The target was a DUF3303 domain-containing protein from Pseudomonadaceae, with this sequence: MLINGIEYRIQFASDVNPRDGLGLECWADNVPILEIFRDDRNQRYVVNLFQQDVPLEILEALIPTARKELGDFMP

The starting binder was a nanobody (VHH) of 116 residues: QLQLVESGGGLVQAGGSMRLSCAASGSVSSNFAGWHRQAPGKQRELVAAILRGRPGYDDSVKGRFTISRDNTKNTVYLQMNSLKVEDTAVYYCARRDRSDGSNEYWGQGTQVTVSS

Structure prediction before any mutation:
């Protein structure tokens, strides 16, 4: 995924533990930047930043994909 | 309440090796563990991480640093080999406690100084 001329890798992953949910991960080169996570326990979407000062446009570019692909909360 | 304690920092000559440890003092279910560093006058940067079992490294340390995790000890390690003067920084570990949502915890930091 190209954002402002920089290539990012997008990856979907579930938590290995049964209580968690589904996340959209964003990686720059080989380091994670952020995830958008569907938190099924708390019935909310959250954003987890893995670096400081993550540019807002990265998050903005990912929201439509996250809304489409993460789907409805599980009970 | 989760607390993180880094250890293993100190002074080392260039070309040398050092292992950092980050022990969590409480119960944590975490898919993320990371090592950041901050050199004087620079922004804190993520140099190594494990996310859902997959390790990743910034290009500046790839091939020299190895992150690992021992879940039975609730401890994350950073093995640093072939150290360079530019690796001099305060190193911080970060963990997330997924049991209560998006809480992120940081250690106090450990100084690593690489002399030429």
């Amino acid at each position: 995924m190209l954002i402002n001329g920089i290539e990012y890798r997008i990856q979907f992953a579930s938590d290995v533990n049964p209580r968690d949910g589904l996340g959209l991960e964003c990686w720059a080169d080989n380091v994670p930047i952020l995830e958008i996570f569907r938190d099924d326990r708390n019935q909310r979407y959250v954003v987890n930043l893995f670096q400081q000062d993550v540019p807002l446009e990265i998050l903005e570019a990912l929201i439509p994909t996250a809304r489409k692909e993460l789907g409805d909360f599980m009970p | 309440q989760l607390q993180l304690v880094e250890s293993g920092g100190g002074l080392v000559q260039a070309g040398g090796s050092m292992r950092l440890s980050c022990a969590a003092s409480g119960s944590v279910s975490s898919n993320f563990a990371g090592w950041h560093r901050q050199a004087p006058g620079k922004q804190r940067e993520l140099v190594a991480a494990i996310l859902r079992g997959r390790p990743g490294y910034d290009d500046s340390v790839k091939g020299r640093f190895t992150i690992s995790r021992d879940n039975t000890k609730n401890t994350v390690y950073l093995q640093m080999n072939s150290l360079k003067v530019e690796d001099t920084a305060v190193y911080y570990c970060a963990r997330r406690d997924r049991s209560d949502g998006s809480n992120e915890y940081w250690g106090q930091g450990t100084q690593v100084t690489v002399s030429s």

The site lay mostly on the target's strands and adjoining loops. It offered an acidic group of residues, Asp15, Glu25 and Glu35, beside a more hydrophobic surface formed by Trp27, Val31, Pro32 and Phe50. The nanobody met the acids with Asn31 of CDR1 and Arg52 and Arg54 of CDR2, and covered the hydrophobic surface with its Phe32, Leu46, Ala49, Leu51 and Arg96.

Residues are numbered sequentially along each chain, not by an antibody scheme. Every structure and every shift in binding described here was computed, and none was measured. Each step was made on the baseline, meaning the best design up to that point, and compared with it.

The first step, R54N in CDR2, gave a predicted loss of binding. Arg54 had formed a salt bridge with target Glu25, and the variant could not be placed on the target with confidence. Asparagine is shorter and uncharged, so it probably lacked both the reach and the attraction needed to hold that acid.

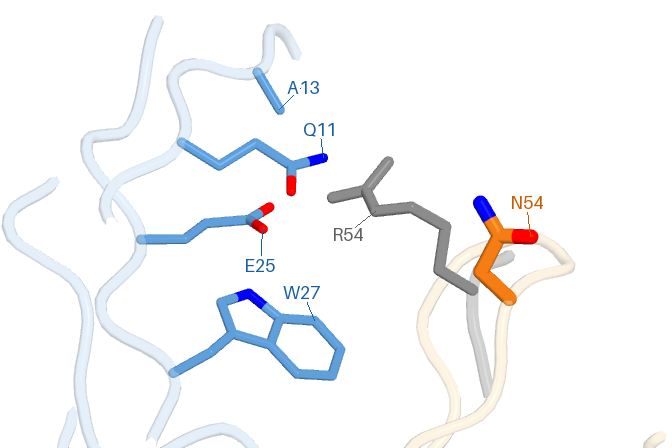
R54N is laid onto the baseline's pose near target Gln11, Glu25 and Trp27, with the old side chain gray, the new one orange and the target's residues blue. Dashes in these pictures mark polar contacts in a single prediction; some don't hold up in repeat predictions, and the text doesn't count them.

With A49M, also in CDR2, the nanobody was predicted to bind more weakly. Ala49 had rested against target Pro32, and no reliable complex emerged with methionine. A methyl group may be about all that fits so close to the proline ring.

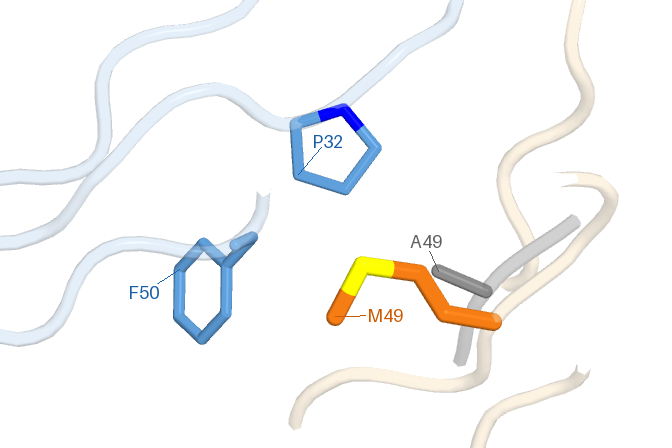
A49M is shown beside target Pro32 and Phe50.

The next change, L51F, was expected to make a weaker binder. Leu51 of CDR2 had sat among target Glu25, Trp27 and Phe50, whereas the variant's binding mode was uncertain. Although phenylalanine is also hydrophobic, its broad, rigid ring may have suited this space less well than a branched chain.

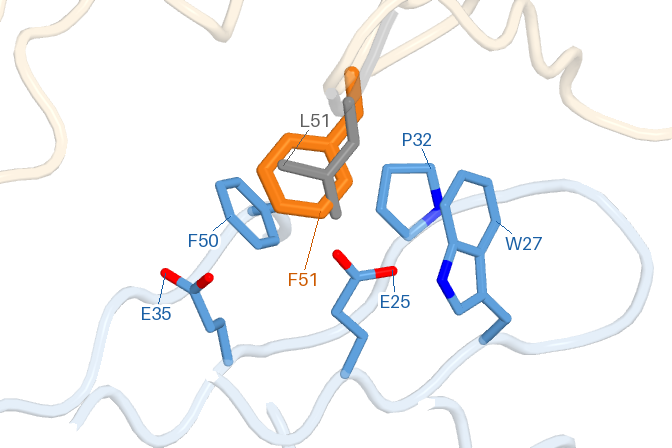
L51F appears among target Glu25, Trp27, Pro32 and Phe50.

R96L, in CDR3, brought a predicted gain and was carried forward. Arg96 had leaned on target Phe50, and leucine kept that contact while adding one with target Asn48. Elsewhere, a backbone hydrogen bond from binder Arg98 to target Arg19 disappeared. Since Arg96 had made no salt bridge to the target, leucine plausibly supplied the packing without the cost of bringing a charge against a nonpolar surface.

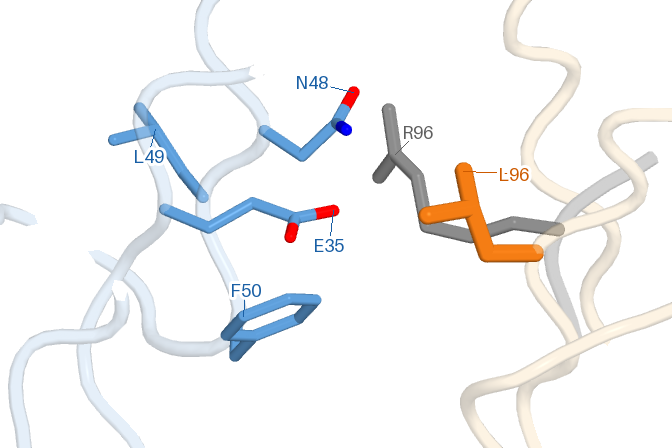
R96L is drawn with target Glu35, Asn48, Leu49 and Phe50.

The following step combined L51E, G56W, R98S and G101Q, and the predicted loss was large. In the baseline, Leu51 had lain against target Glu25, Trp27, Pro32 and Phe50, and Arg98 had paired with target Glu35 while sitting close to the positive target Arg19. Both glycines had only grazed the target. The variant gave no dependable structure. An acid placed beside target Glu25, a lost salt bridge and added bulk were all possible causes, but their effects could not be separated.

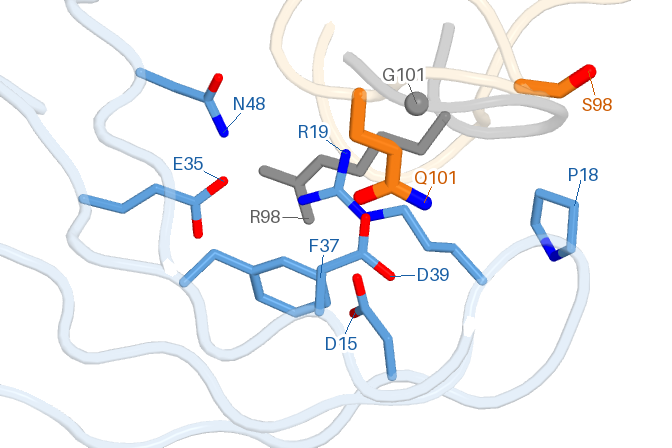
R98S and G101Q are laid onto the baseline's pose near target Asp15, Arg19, Glu35 and Phe37.

R52N on its own was predicted to weaken binding. Arg52 had touched target Ala13 and formed salt bridges with target Asp15, Glu25 and Glu35. Asparagine still made hydrogen bonds to the glutamates, but binder Asn31 lost its bond to target Asp15. A neutral amide was probably a poorer partner than arginine for such concentrated negative charge.

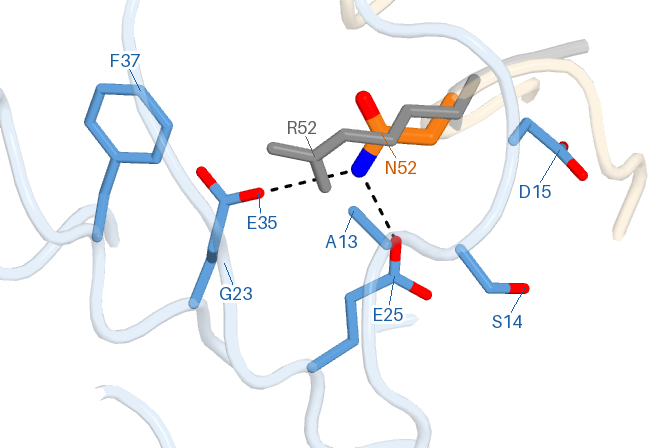
R52N is shown with target Ala13, Asp15, Glu25 and Glu35.

After G56T in CDR2, the design was expected to be a weaker binder. Gly56 had lightly brushed target Trp27, Asn30 and Val31. The threonine variant sat differently on the target, with the new side chain just reaching target Gln11. Glycine may have been needed for its small size or for the backbone angles it allows.

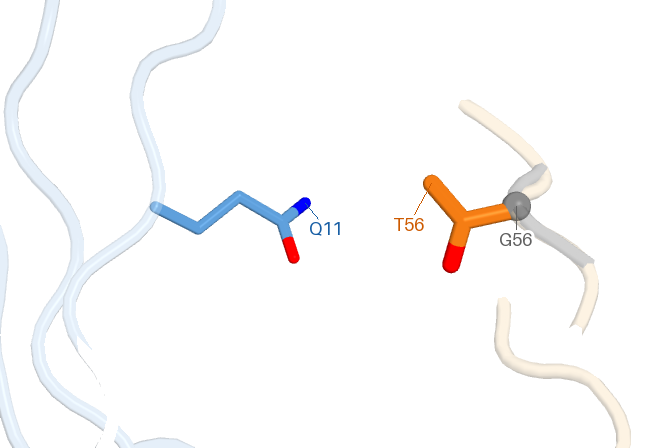
G56T is shown near target Gln11, with the baseline binder laid onto the new pose.

R98Y and S99Q, made together in CDR3, gave a predicted gain and set a new baseline. Arg98 had made a salt bridge with target Glu35, but had also pressed against the like-charged target Arg19. Tyr98 instead lay against target Pro18 and Arg19 and formed a hydrogen bond with the latter. Ser99 had skimmed target Arg41, while Gln99 found no lasting partner. Relief of charge repulsion was a reasonable explanation, though neither change was tested alone.

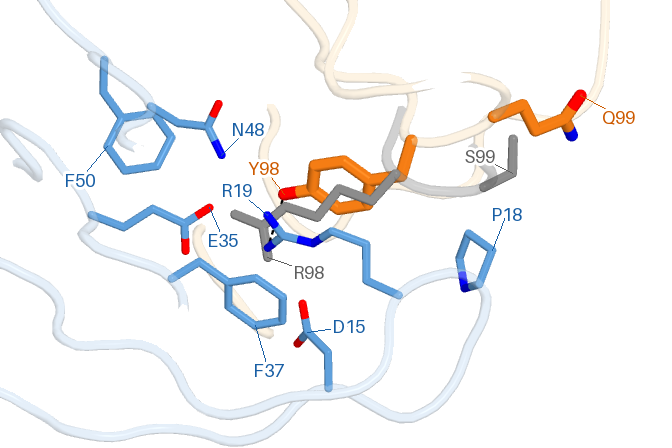
R98Y and S99Q appear with target Pro18, Arg19, Glu35 and Phe37.

With D58K in CDR2, the nanobody was predicted to bind more tightly, and the change was kept. Asp58 had scarcely reached target Asp29 and Val31, whereas lysine settled against both. Binder Phe32 also gained a contact with target Pro32, and binder Asp59 a hydrogen bond to target Asn30. Reversing the charge likely eased repulsion near target Asp29, while lysine's long hydrocarbon stem suited the valine.

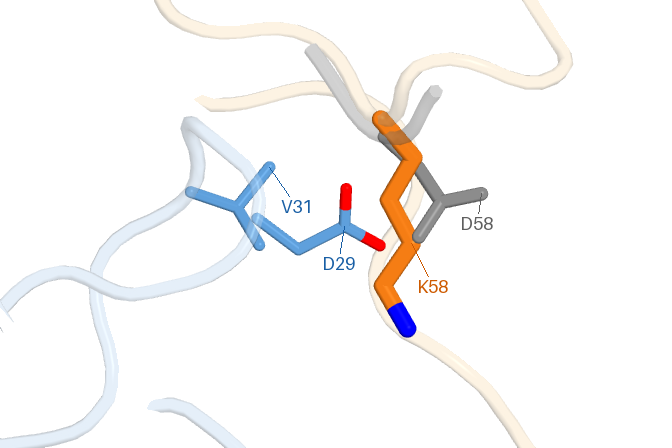
D58K is drawn beside target Asp29 and Val31.

Pairing Y98R with E104I in CDR3 led to a predicted loss. Arg98 kept the tyrosine's contact with target Pro18, but not its packing or hydrogen bond with target Arg19. Glu104 had only brushed target Leu49, and Ile104 now lay on target Phe50. New hydrogen bonds joined binder His36 to the backbone of target Phe50, and the backbone of binder Gly101 to target Arg19. However, binder Ser29, Phe32 and Leu96 came away from target Pro18, Pro32 and Phe50, respectively. Those losses may have outweighed the additions, especially as the arginine found no acidic partner.

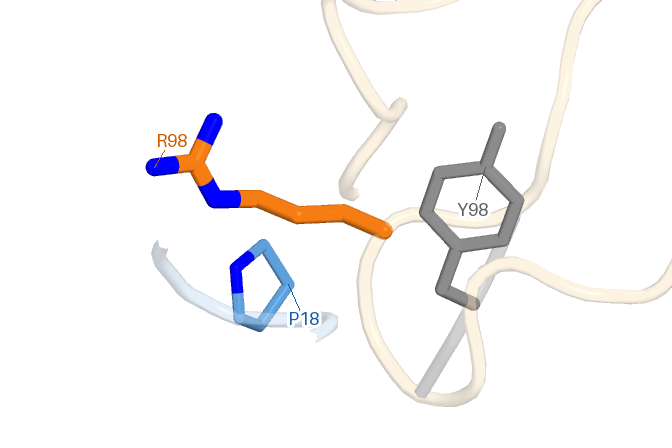
Y98R is shown near target Pro18, with the baseline binder laid onto the new pose.

S29N, in CDR1, left predicted binding essentially unchanged, so the baseline stood. Serine and asparagine both rested on target Pro18, suggesting that either small polar residue could serve here.

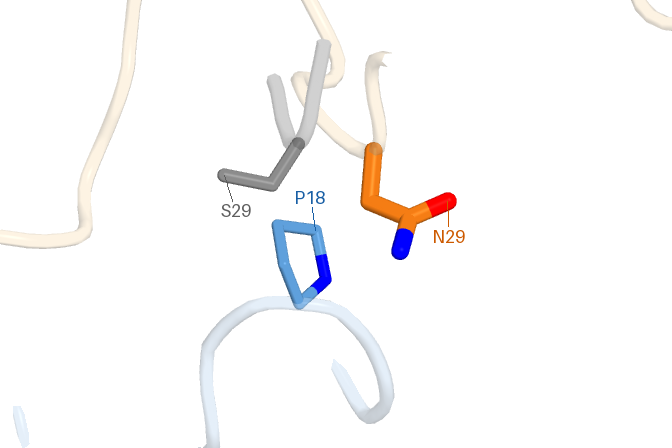
S29N appears next to target Pro18.

S29V together with G56L was expected to make a much weaker binder. Ser29 had contacted target Pro18, Gly56 had lain just within reach of target Trp27, Asn30 and Val31, and the variant had no trustworthy placement. The result fitted the idea that position 56 tolerated side chains poorly, although the valine could also have contributed.

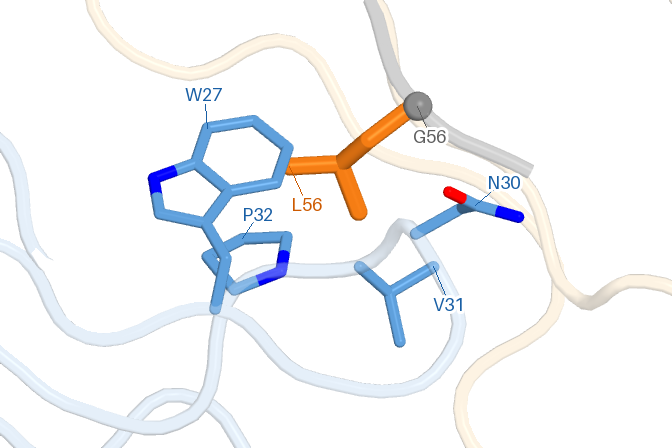
G56L is laid onto the baseline's pose beside target Trp27, Asn30, Val31 and Pro32.

The combination of S29I, F32L, R54Y and E104V produced a large predicted loss. Ile29 had only a faint version of serine's contact with target Pro18, while Leu32 preserved the packing on target Pro32 and Phe50. Tyr54 gave up the salt bridge to target Glu25 and merely grazed target Trp27. Val104 reached target Phe50, whose backbone bonded to binder His36. Meanwhile, binder Asn31 lost its hydrogen bond to target Asp15, and binder Leu46 left target Pro32 and Gln51. The missing salt bridge was a likely contributor, given R54N, but this step did not isolate it.

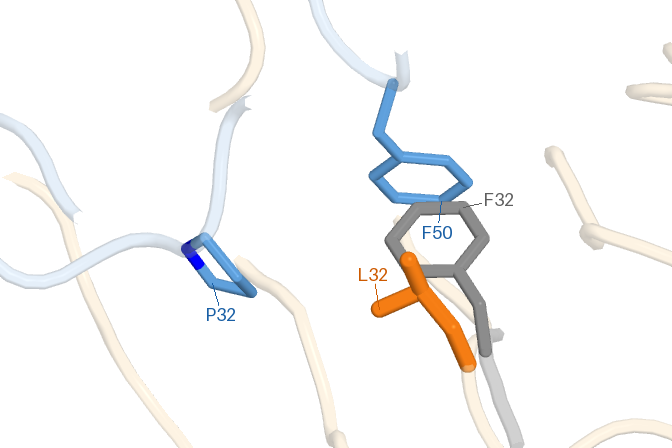
F32L is shown against target Pro32 and Phe50.

The L51Y variant was predicted to bind more weakly. Tyrosine retained leucine's contacts with target Glu25, Trp27, Pro32 and Phe50 and added a hydrogen bond to target Glu35, so the contacts did not explain the result. Taken with L51F, it suggested that an aromatic ring was a poorer fit here than leucine.

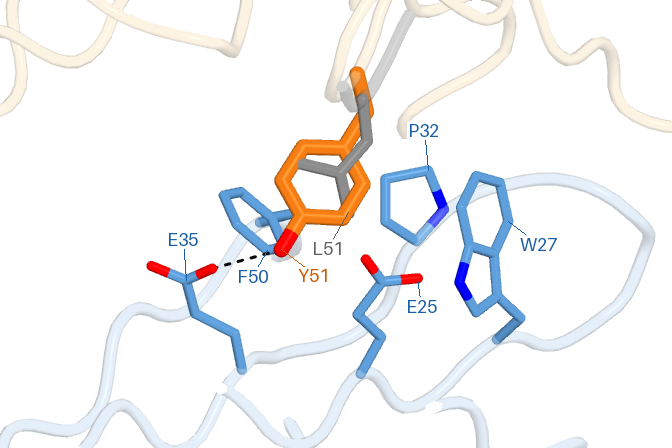
L51Y is drawn among target Glu25, Trp27, Pro32, Glu35 and Phe50.

R52N, L96I, Q99G and E104I together made little difference to predicted binding and were not kept. Asn52 replaced arginine's salt bridges with hydrogen bonds to target Glu25 and Glu35, and also bonded to target Arg19, which had been an unfavorably charged neighbor of Arg52. Ile96 held target Phe50 but lost target Asn48, Ile104 joined it on the ring, and position 99 still had no steady partner. Binder Asn31 traded its bond to target Asp15 for the backbone of target Val16 and Asn17, and binder His36 bonded to the backbone of target Phe50. Binder Ser29 and Phe32 slipped off target Pro18 and Pro32, respectively. Because R52N alone had been a predicted loss, the new surroundings apparently offset its cost.

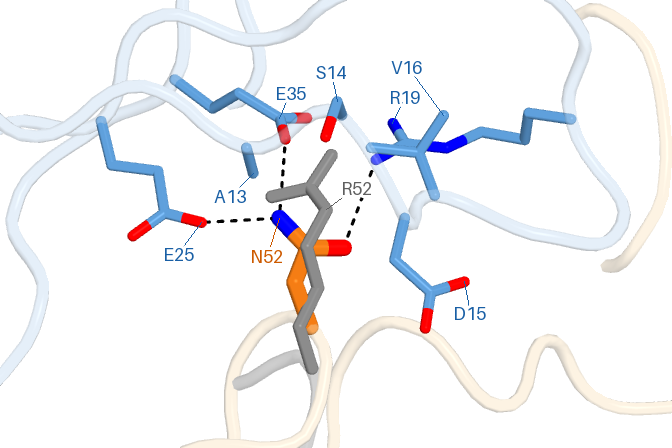
R52N appears with target Asp15, Arg19, Glu25 and Glu35.

F32H, in CDR1, resulted in a predicted loss. Binder Phe32 had spanned target Pro32 and Phe50, and histidine held only the latter. The smaller, more polar ring probably covered this hydrophobic patch less well.

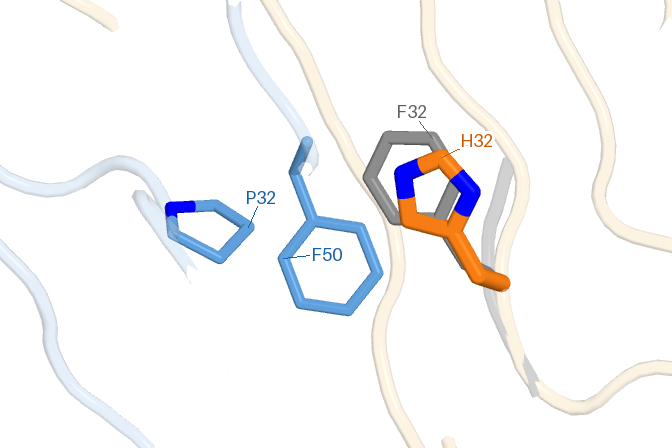
F32H is shown beside target Pro32 and Phe50.

With S29N, Y98R, Q99S and E104I, the design was expected to be a stronger binder, and it became the baseline. Asn29 left serine's contact with target Pro18 and lightly touched target Asp15 and Asp20. Where Tyr98 had faced target Pro18 and Arg19, Arg98 lay against target Asp15 and Phe37 and formed salt bridges with target Asp15 and Glu35. Ser99 grazed target Arg41, and Ile104 took up target Phe50 as binder Leu96 released it. Binder Asn31 also settled onto target Asp15 and Val16, bonding to the valine's backbone, and binder Arg52 was no longer close to target Arg19.

Y98R with E104I had been a predicted loss on this same baseline, and S29N alone had been neutral. Adding S29N and Q99S to that pair reversed its outcome, perhaps by letting the loops arrange themselves so that Arg98 could reach the target's acids.

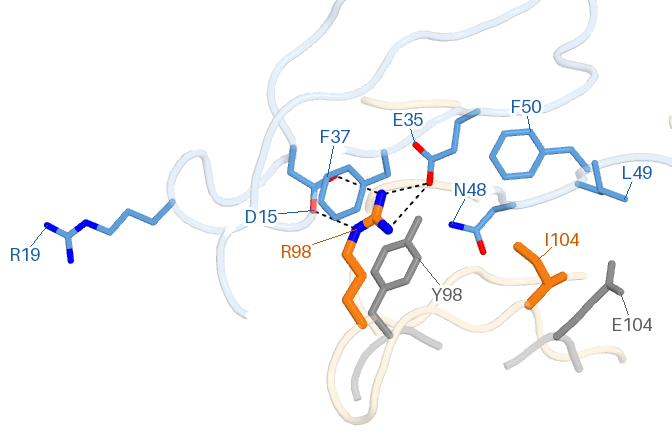
Y98R and E104I are drawn with target Asp15, Arg19, Glu35, Phe37 and Phe50.

That design was the best of the series and was predicted to bind far more tightly than the start. Its sequence was: QLQLVESGGGLVQAGGSMRLSCAASGSVNSNFAGWHRQAPGKQRELVAAILRGRPGYKDSVKGRFTISRDNTKNTVYLQMNSLKVEDTAVYYCARLDRSDGSNIYWGQGTQVTVSS

It differed from the start by S29N, D58K, R96L and E104I, since positions 98 and 99 had returned to arginine and serine. Its interface was modelled with confidence.

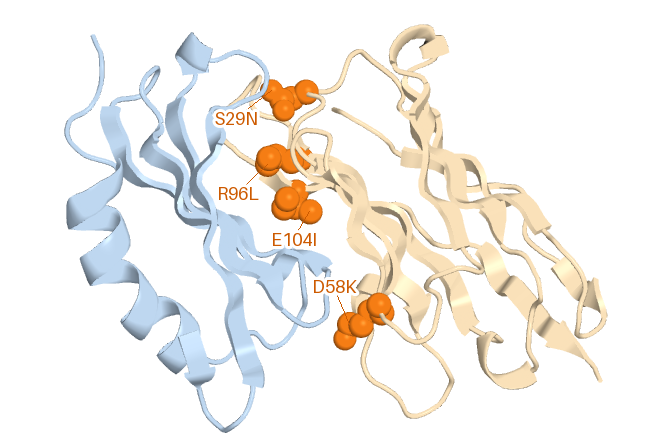
The whole final complex is shown with the target pale blue, the binder pale orange and the side chains that differ from the start as orange spheres.

Overall, the predictions favored a binder that met the target's acids with long, positive side chains. Binder Arg52, Arg54 and Arg98 between them engaged target Asp15, Glu25 and Glu35, and lysine was preferred to aspartate at binder position 58, beside target Asp29 and Val31. Position 98 depended on its surroundings: arginine featured in the best design, where it reached the acids, while tyrosine had served when facing target Arg19.

Over target Trp27, Pro32 and Phe50, the predictions favored closely sized nonpolar residues on the binder: phenylalanine at 32, alanine at 49 and leucine at 51. Leucine was preferred to arginine at 96, and Ile104 covered target Phe50 in the final design, though it was never tested alone. Unvaried binder residues completed the interface, with packing from Arg44 and Leu46 and hydrogen bonds from Asn31, His36, Gln43, Asp59, Ser102 and the backbone of Tyr57. The changes to avoid in the binder, by these predictions, were removing the charge at 54, removing it at 52 without compensation, adding bulk at 49, placing an aromatic ring or probably an acid at 51, making the ring at 32 polar, and replacing Gly56.